# Mutating a minibinder against a bacterial EFTu-like domain

A phenylalanine on a beta strand of the target offered its aromatic ring to an 82-residue minibinder. The target was a bacterial translation elongation factor EFTu-like domain-containing protein, possibly represented here by a single domain. All structures and binding effects below were predicted, and experiments might show otherwise.

Target sequence: MVVLGRAEVRATFKIPKHGFIAGCYVVEGEIRRNAKARVLRQTEVKFEGEFASLKHHTEDVREIRQGFECGIGLKGFNDIKVGDQIECFTTELVPVA

Starting binder: GRIVARKKNGTVTLEDENGIYEIVQLIKTEDNYLWVLYLYYDKKENTSRYGFSRLPIDPDADVDALTFEELKDILEKVRALQ

Predicted structure:
């Protein structure tokens, strides 16, 4: 497992027929649309799975770097709350050196 | 191009030559940012999509009591981020 980045959930929006979308600010590294997502609430993992969407303004984007806001949807998870951390990671093999 | 703001059933829209912005939800956060969920209608594609923007906001602002002019200003700022 390689951690790519982390975003903080700052707002939650309920969008009809789309479920909840998290208004997030990327605080470390980057969020990649095609990586894996983990939701951390305090010390508890609330969800591990895939991103359903990654948006910046009106655009669907492949990645968002530290220092930018984004809208994040998670596949099959709507219990997202303000203060949650969304950790972006990959299970690709990590080079030894 | 011409920019026109209108009231629409308790919300506000901002229209330019390319599309129409409509405020869907406003959330003011404790760090004094305004998170804006809006719907953007693209005139060329004849499709709509949601957008998300974050704007600085006056710590004392009451997002449940914003005037038409304040809502218009918010959409103008959202549009400028495009």
């Amino acid at each position: 497992m390689v951690v790519l980045g982390r975003a903080e959930v700052r707002a939650t929006f309920k969008i009809p027929k789309h479920g909840f979308i998290a208004g997030c600010y990327v605080v470390e590294g980057e969020i990649r649309r095609n990586a894996k997502a983990r939701v951390l609430r305090q010390t508890e993992v609330k969800f591990e799975g895939e991103f359903a969407s990654l948006k910046h303004h009106t655009e669907d984007v492949r990645e968002i770097r530290q220092g930018f806001e984004c809208g994040i949807g998670l596949k099959g998870f709507n219990d997202i709350k303000v203060g949650d951390q969304i950790e972006c990671f990959t299970t690709e093999l990590v080079p030894v050196a | 191009g011409r920019i026109v703001a209108r009231k629409k059933n308790g919300t506000v829209t901002l229209e330019d030559e390319n599309g129409i912005y409509e405020i869907v939800q406003l959330i003011k956060t404790e760090d004094n940012y305004l998170w804006v969920l809006y719907l953007y209608y693209d005139k060329k594609e004849n499709t709509s999509r949601y957008g998300f923007s974050r704007l600085p906001i006056d710590p004392d602002a009451d997002v449940d009591a914003l005037t038409f002019e304040e809502l218009k200003d918010i959409l103008e700022k959202v549009r400028a981020l495009q």

Binder strands 3, 4 and 5 formed most of the starting interface. Binder Q25, I27, L37 and F52 surrounded the phenylalanine, target F13. Binder W35 lay against a patch including target A11 and G23, while binder D31 formed a salt bridge with target R10. Strand 5 also met the loop carrying target H57 and T58. Each variant was made by mutating the running best binder.

## 1. R54Y

R54Y, in strand 5, scored below the starting design. The arginine had rested against target Y25 and E69, near the like charge of target R10. Tyrosine kept that packing and hydrogen-bonded to target R10, but binder S53 lost its hydrogen bond to target H57. Relieving an apparent repulsion was not enough, and arginine stayed.

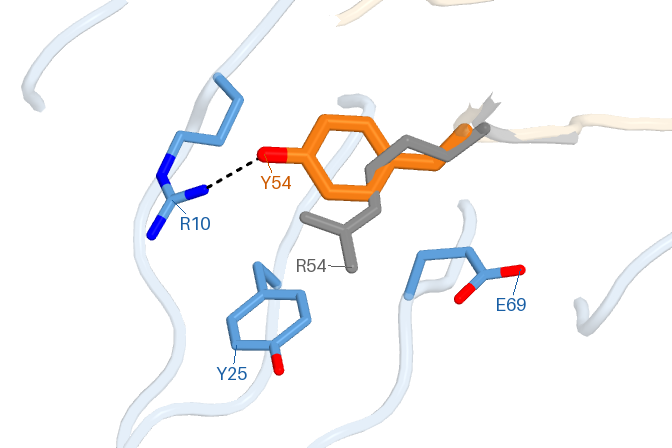
R54Y beside target R10, Y25 and E69, with the old side chain gray, the new one orange and target residues blue. Dashes in these pictures mark polar contacts in a single prediction; the text follows the consensus of the predictions, so the two can differ.

## 2. Q25A and L37S

With Q25A in strand 3 and L37S in strand 4, the modelled interface improved. Both smaller residues still touched target F13, although binder position 37 no longer reached target I15 and binder F52 lost a hydrogen bond to target H57. Less crowding around target F13 may have helped, but neither mutation was tested alone. Both were carried forward.

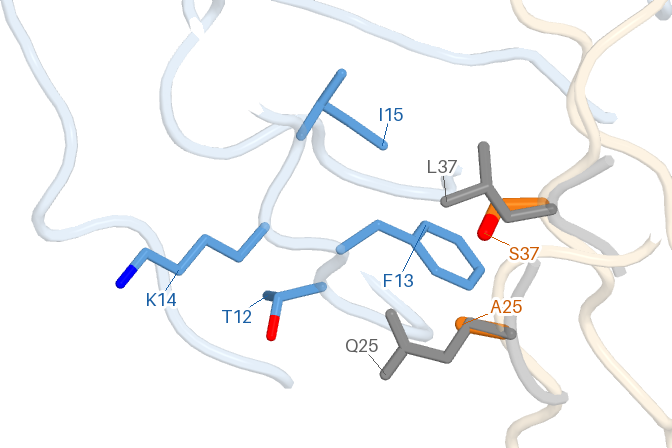
Q25A and L37S beside target T12, F13, K14 and I15.

## 3. V36I and Q82Y

Combining V36I in strand 4 with Q82Y at the C terminus gave a poorer predicted binder. Isoleucine, like valine, only grazed target F13. Tyrosine preserved glutamine's hydrogen bond to target T58 and added packing there, while binder R54 gained a salt bridge with target E69. These contacts did not explain the decline, and the pair was dropped.

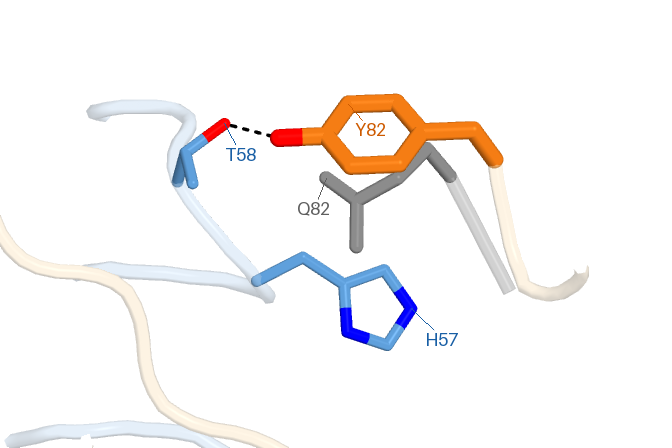
Q82Y beside target H57 and T58.

## 4. A25E

The strand 3 mutation A25E scored below the running best. Alanine had packed against target F13, whereas glutamate merely brushed target T12 and F13. Despite new packing elsewhere, the salt bridge from binder D31 to target R10 disappeared, binder I27 left target F13, and binder W35 left target A11. The longer, charged side chain seemed to unsettle the interface in this background, so alanine remained.

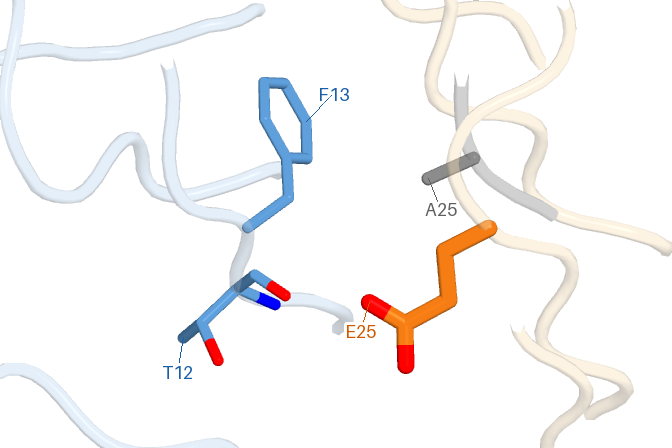
A25E beside target T12 and F13.

## 5. S37I and Y50F

When S37I in strand 4 was paired with Y50F in strand 5, the modelled interface deteriorated sharply. The mutated positions still met target F13 and I15, respectively, but binder A25 and I27 both lost their packing against target F13. Branched isoleucine may have crowded its neighbours off the ring, although removing the tyrosine hydroxyl could also have mattered. Neither mutation was kept.

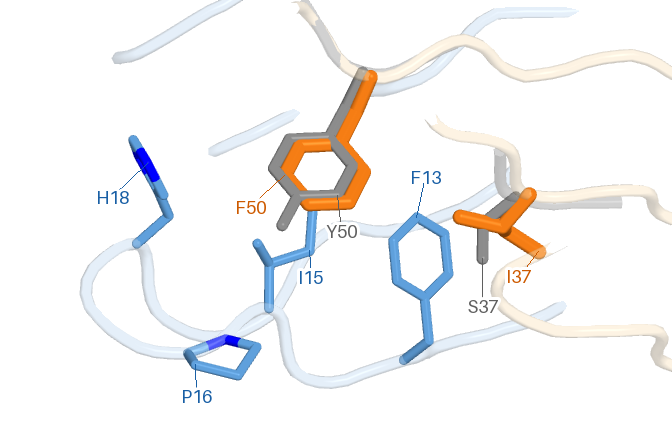
S37I and Y50F beside target F13, I15, P16 and H18.

## 6. W35M

W35M, in strand 4, made a far poorer predicted binder. Tryptophan had spanned target R10, A11, F13, G23, C24 and E69, while methionine reached only target A11, F13 and G23. Small residues such as alanine and glycine leave room for a broad ring to lie close to the backbone, and a flexible chain probably could not fill that space. New contacts from binder T29 and R54 did not compensate, and tryptophan was retained.

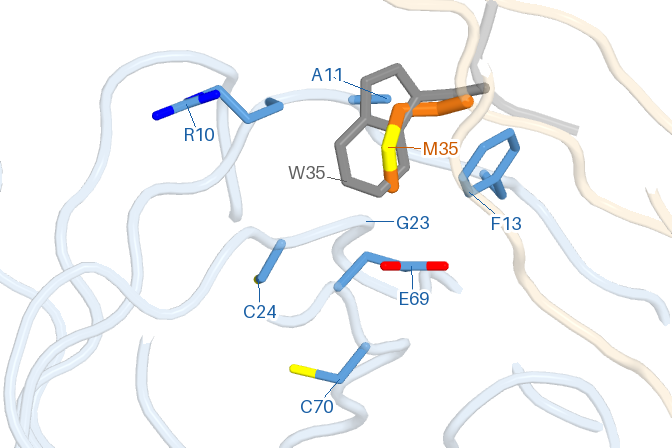
W35M among target R10, A11, F13, G23, C24 and E69.

## 7. I27M and R54V

The variant carrying I27M in strand 3 and R54V in strand 5 scored far below the running best. Methionine held on to target A11 but lost target F13, and valine kept target E69 but lost target Y25. Binder F52 also parted from target I15. Reduced packing plausibly outweighed new contacts from binder R49 and Y50, though the cost could not be assigned to either mutation. Both were discarded.

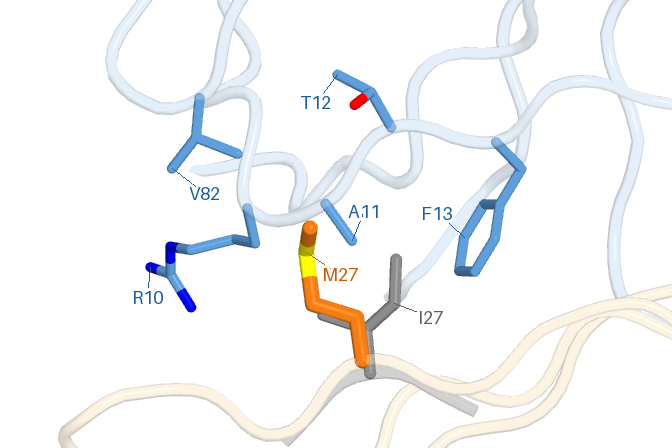
I27M beside target R10, A11, T12 and F13.

## 8. R49K and Y50L

Together, the strand 5 mutations R49K and Y50L scored about level with the running best. Lysine still lay against target T58 but lacked arginine's hydrogen bond to its backbone. Leucine kept the contact with target I15, reached target H18 and hydrogen-bonded through its backbone to target K55. Gains and losses may have cancelled, and the running best was unchanged.

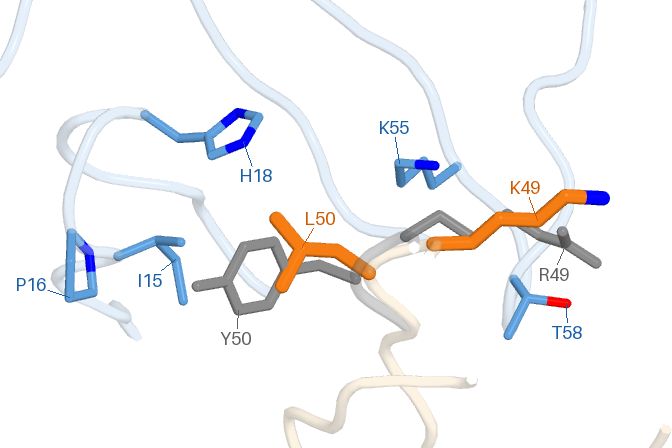
R49K and Y50L beside target I15, H18, K55 and T58.

## 9. S37M and L81Y

After S37M in strand 4 and L81Y in the helix, the modelled interface deteriorated. The new residues met target F13 and H57, respectively, as their predecessors had, but binder F52 lost contact with target I15. This was consistent with limited room at binder position 37, although the tyrosine might have been responsible instead. The pair was set aside.

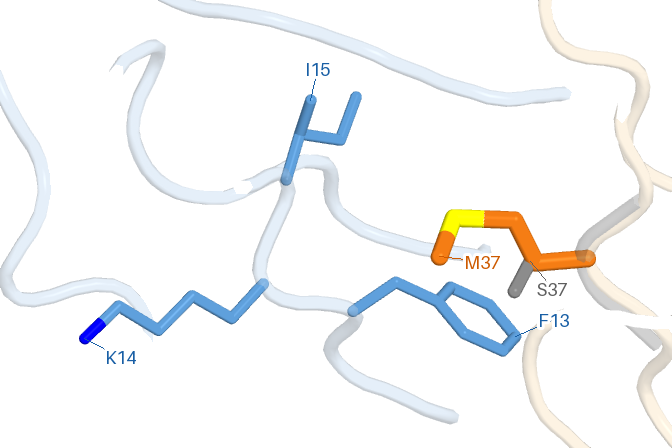
S37M beside target F13, K14 and I15.

## 10. T29S

T29S, in strand 3, yielded a better predicted binder. The mutation removed a methyl group while preserving a hydroxyl, and both residues made only glancing contact with target R10. No contact change accounted for the gain. This variant became the running best.

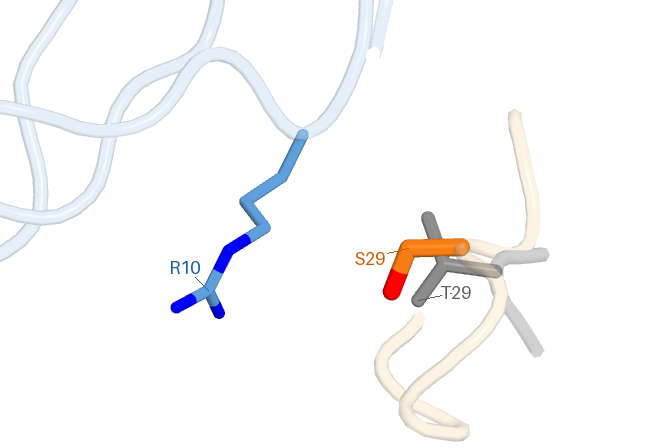
T29S beside target R10.

## 11. W35L

The strand 4 mutation W35L scored far below the running best. The variant could not be placed reliably on the target, so its contacts were unknown. Leucine is hydrophobic but lacks the wide, flat ring that had covered the patch around target G23. As with methionine, hydrophobicity alone appeared insufficient, and the mutation was dropped.

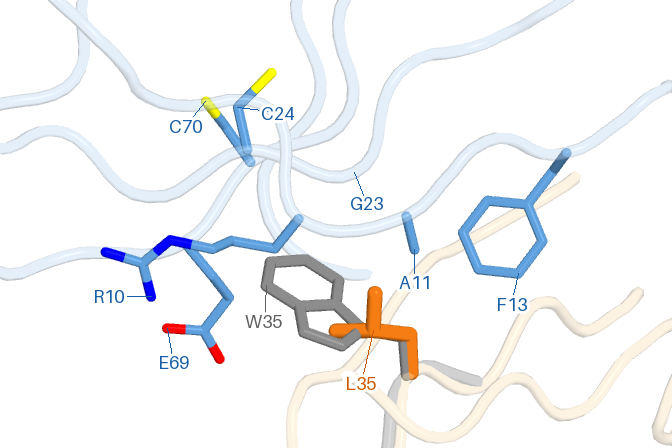
W35L laid onto the earlier design's pose, beside target R10, A11, F13, G23, C24 and E69.

## 12. S29G and W35N

S29G in strand 3 and W35N in strand 4 produced a much poorer predicted binder. Again no trustworthy arrangement of the complex emerged. Small, polar asparagine was unlikely to replace tryptophan's packing, and glycine may have loosened the strand near target R10. The earlier tryptophan replacements suggested that W35N could have sufficed for the decline. Neither mutation went forward.

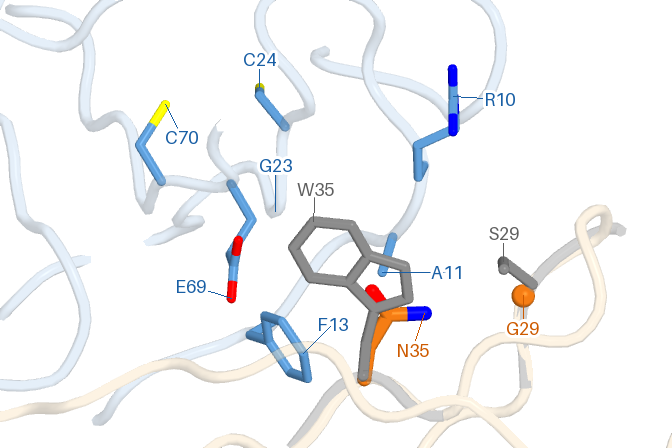
S29G and W35N superimposed on the earlier design's pose, beside target R10, A11, F13, G23 and E69.

## 13. F52H and S53G

With F52H and S53G in strand 5, the modelled interface deteriorated greatly. Histidine preserved the backbone pairing with target H57 and packing against target I21, K55 and G71, but lost target F13 and I15. Glycine removed serine's hydrogen bond to target H57. Binder W35 and Y40 also lost packing. A more polar ring in a hydrophobic patch and a more flexible strand could each have contributed, and both mutations were discarded.

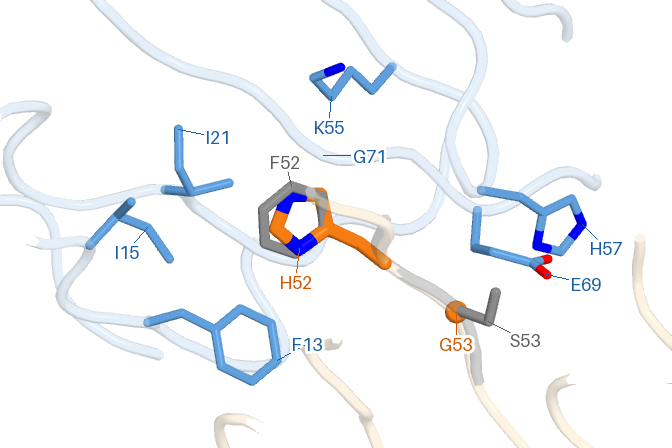
F52H and S53G among target F13, I15, I21, K55, H57 and G71.

## 14. V36I and S53V

V36I in strand 4, now paired with S53V in strand 5, scored below the running best. Binder position 36 still scarcely reached target F13. At binder position 53, valine replaced the hydrogen bond to target H57 with packing, and binder Y40 and R49 lost their contacts with target T58. The serine hydroxyl may have helped align this loop, though its role was not isolated. The running best stood.

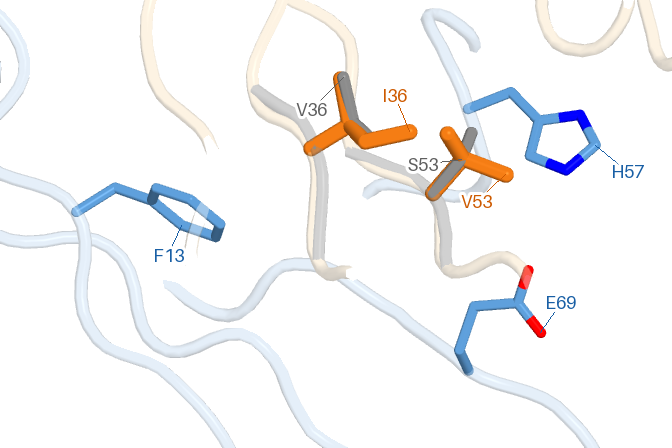
V36I and S53V beside target F13, H57 and E69.

## 15. V24Q and A25E

Pairing V24Q with A25E in strand 3 improved the modelled interface. Neither valine nor glutamine made steady contact with the target. Glutamate kept alanine's packing against target F13 and added a hydrogen bond to the backbone of target K14. Since A25E alone had scored below the running best in variant 4, its effect apparently depended on V24Q, the intervening T29S, or both. The two new mutations were carried forward.

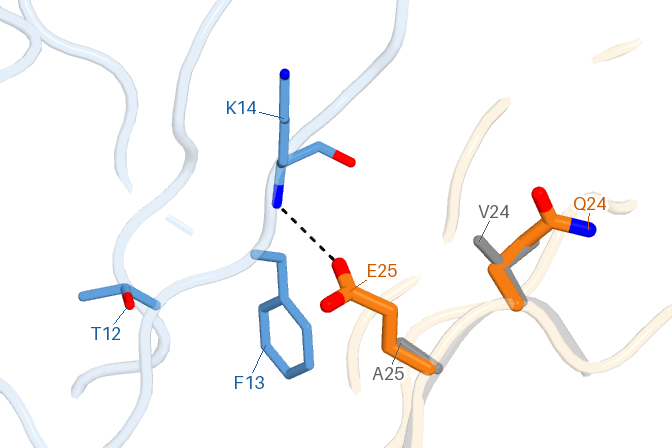
V24Q and A25E with target T12, F13 and K14.

## 16. E25K and R49M

E25K in strand 3 and R49M in strand 5 left predicted binding about the same. Lysine still packed against target F13 and methionine against target T58, but the hydrogen bonds to the backbones of target K14 and T58 were lost. Neither those bonds nor a negative charge at binder position 25 therefore seemed essential. The pair was not adopted.

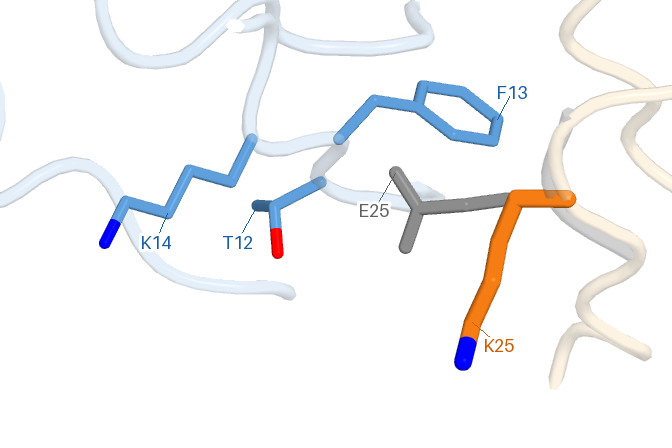
E25K beside target T12, F13 and K14.

## What the target favored

The overall best was variant 15, which carried V24Q, Q25E, T29S and L37S relative to the start and was a far better predicted binder, with a confidently modelled interface.

Final binder: GRIVARKKNGTVTLEDENGIYEIQELIKSEDNYLWVSYLYYDKKENTSRYGFSRLPIDPDADVDALTFEELKDILEKVRALQ

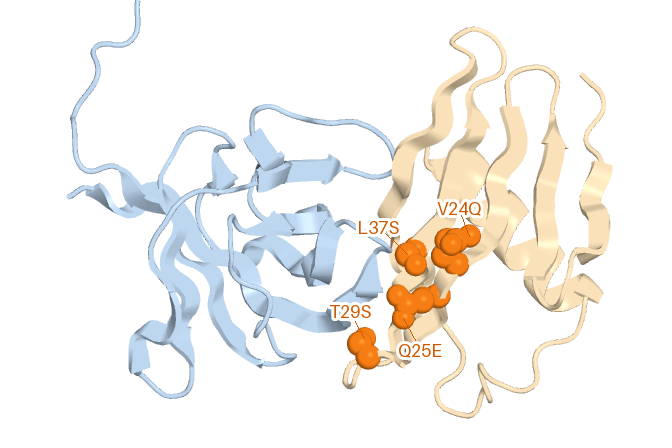
The final complex, with the target pale blue, the binder pale orange and side chains that differ from the start as orange spheres.

The predictions favored a binder anchored by aromatic rings. The clearest preference was for tryptophan at binder position 35, covering the patch around target A11 and G23. Paired mutations also supported binder F52 against target F13, I15 and I21, with a small hydrogen-bonding serine at binder position 53 facing target H57.

Around target F13, the predictions favored isoleucine at binder position 27 and a small residue at 37, though both inferences came from paired mutations. Binder position 25 accepted either charge in a suitable background where it packed against the ring. Near target R10, serine was preferred to threonine at binder position 29, and the best design kept the salt bridge from binder D31 and the packing of binder R54 against target Y25 and E69. Binder positions 49 and 50 appeared more tolerant.

By these predictions, the changes to avoid were replacing binder W35 with a smaller residue, exchanging binder R54 for tyrosine, and combinations that added bulk at binder position 37 or stripped packing from target F13.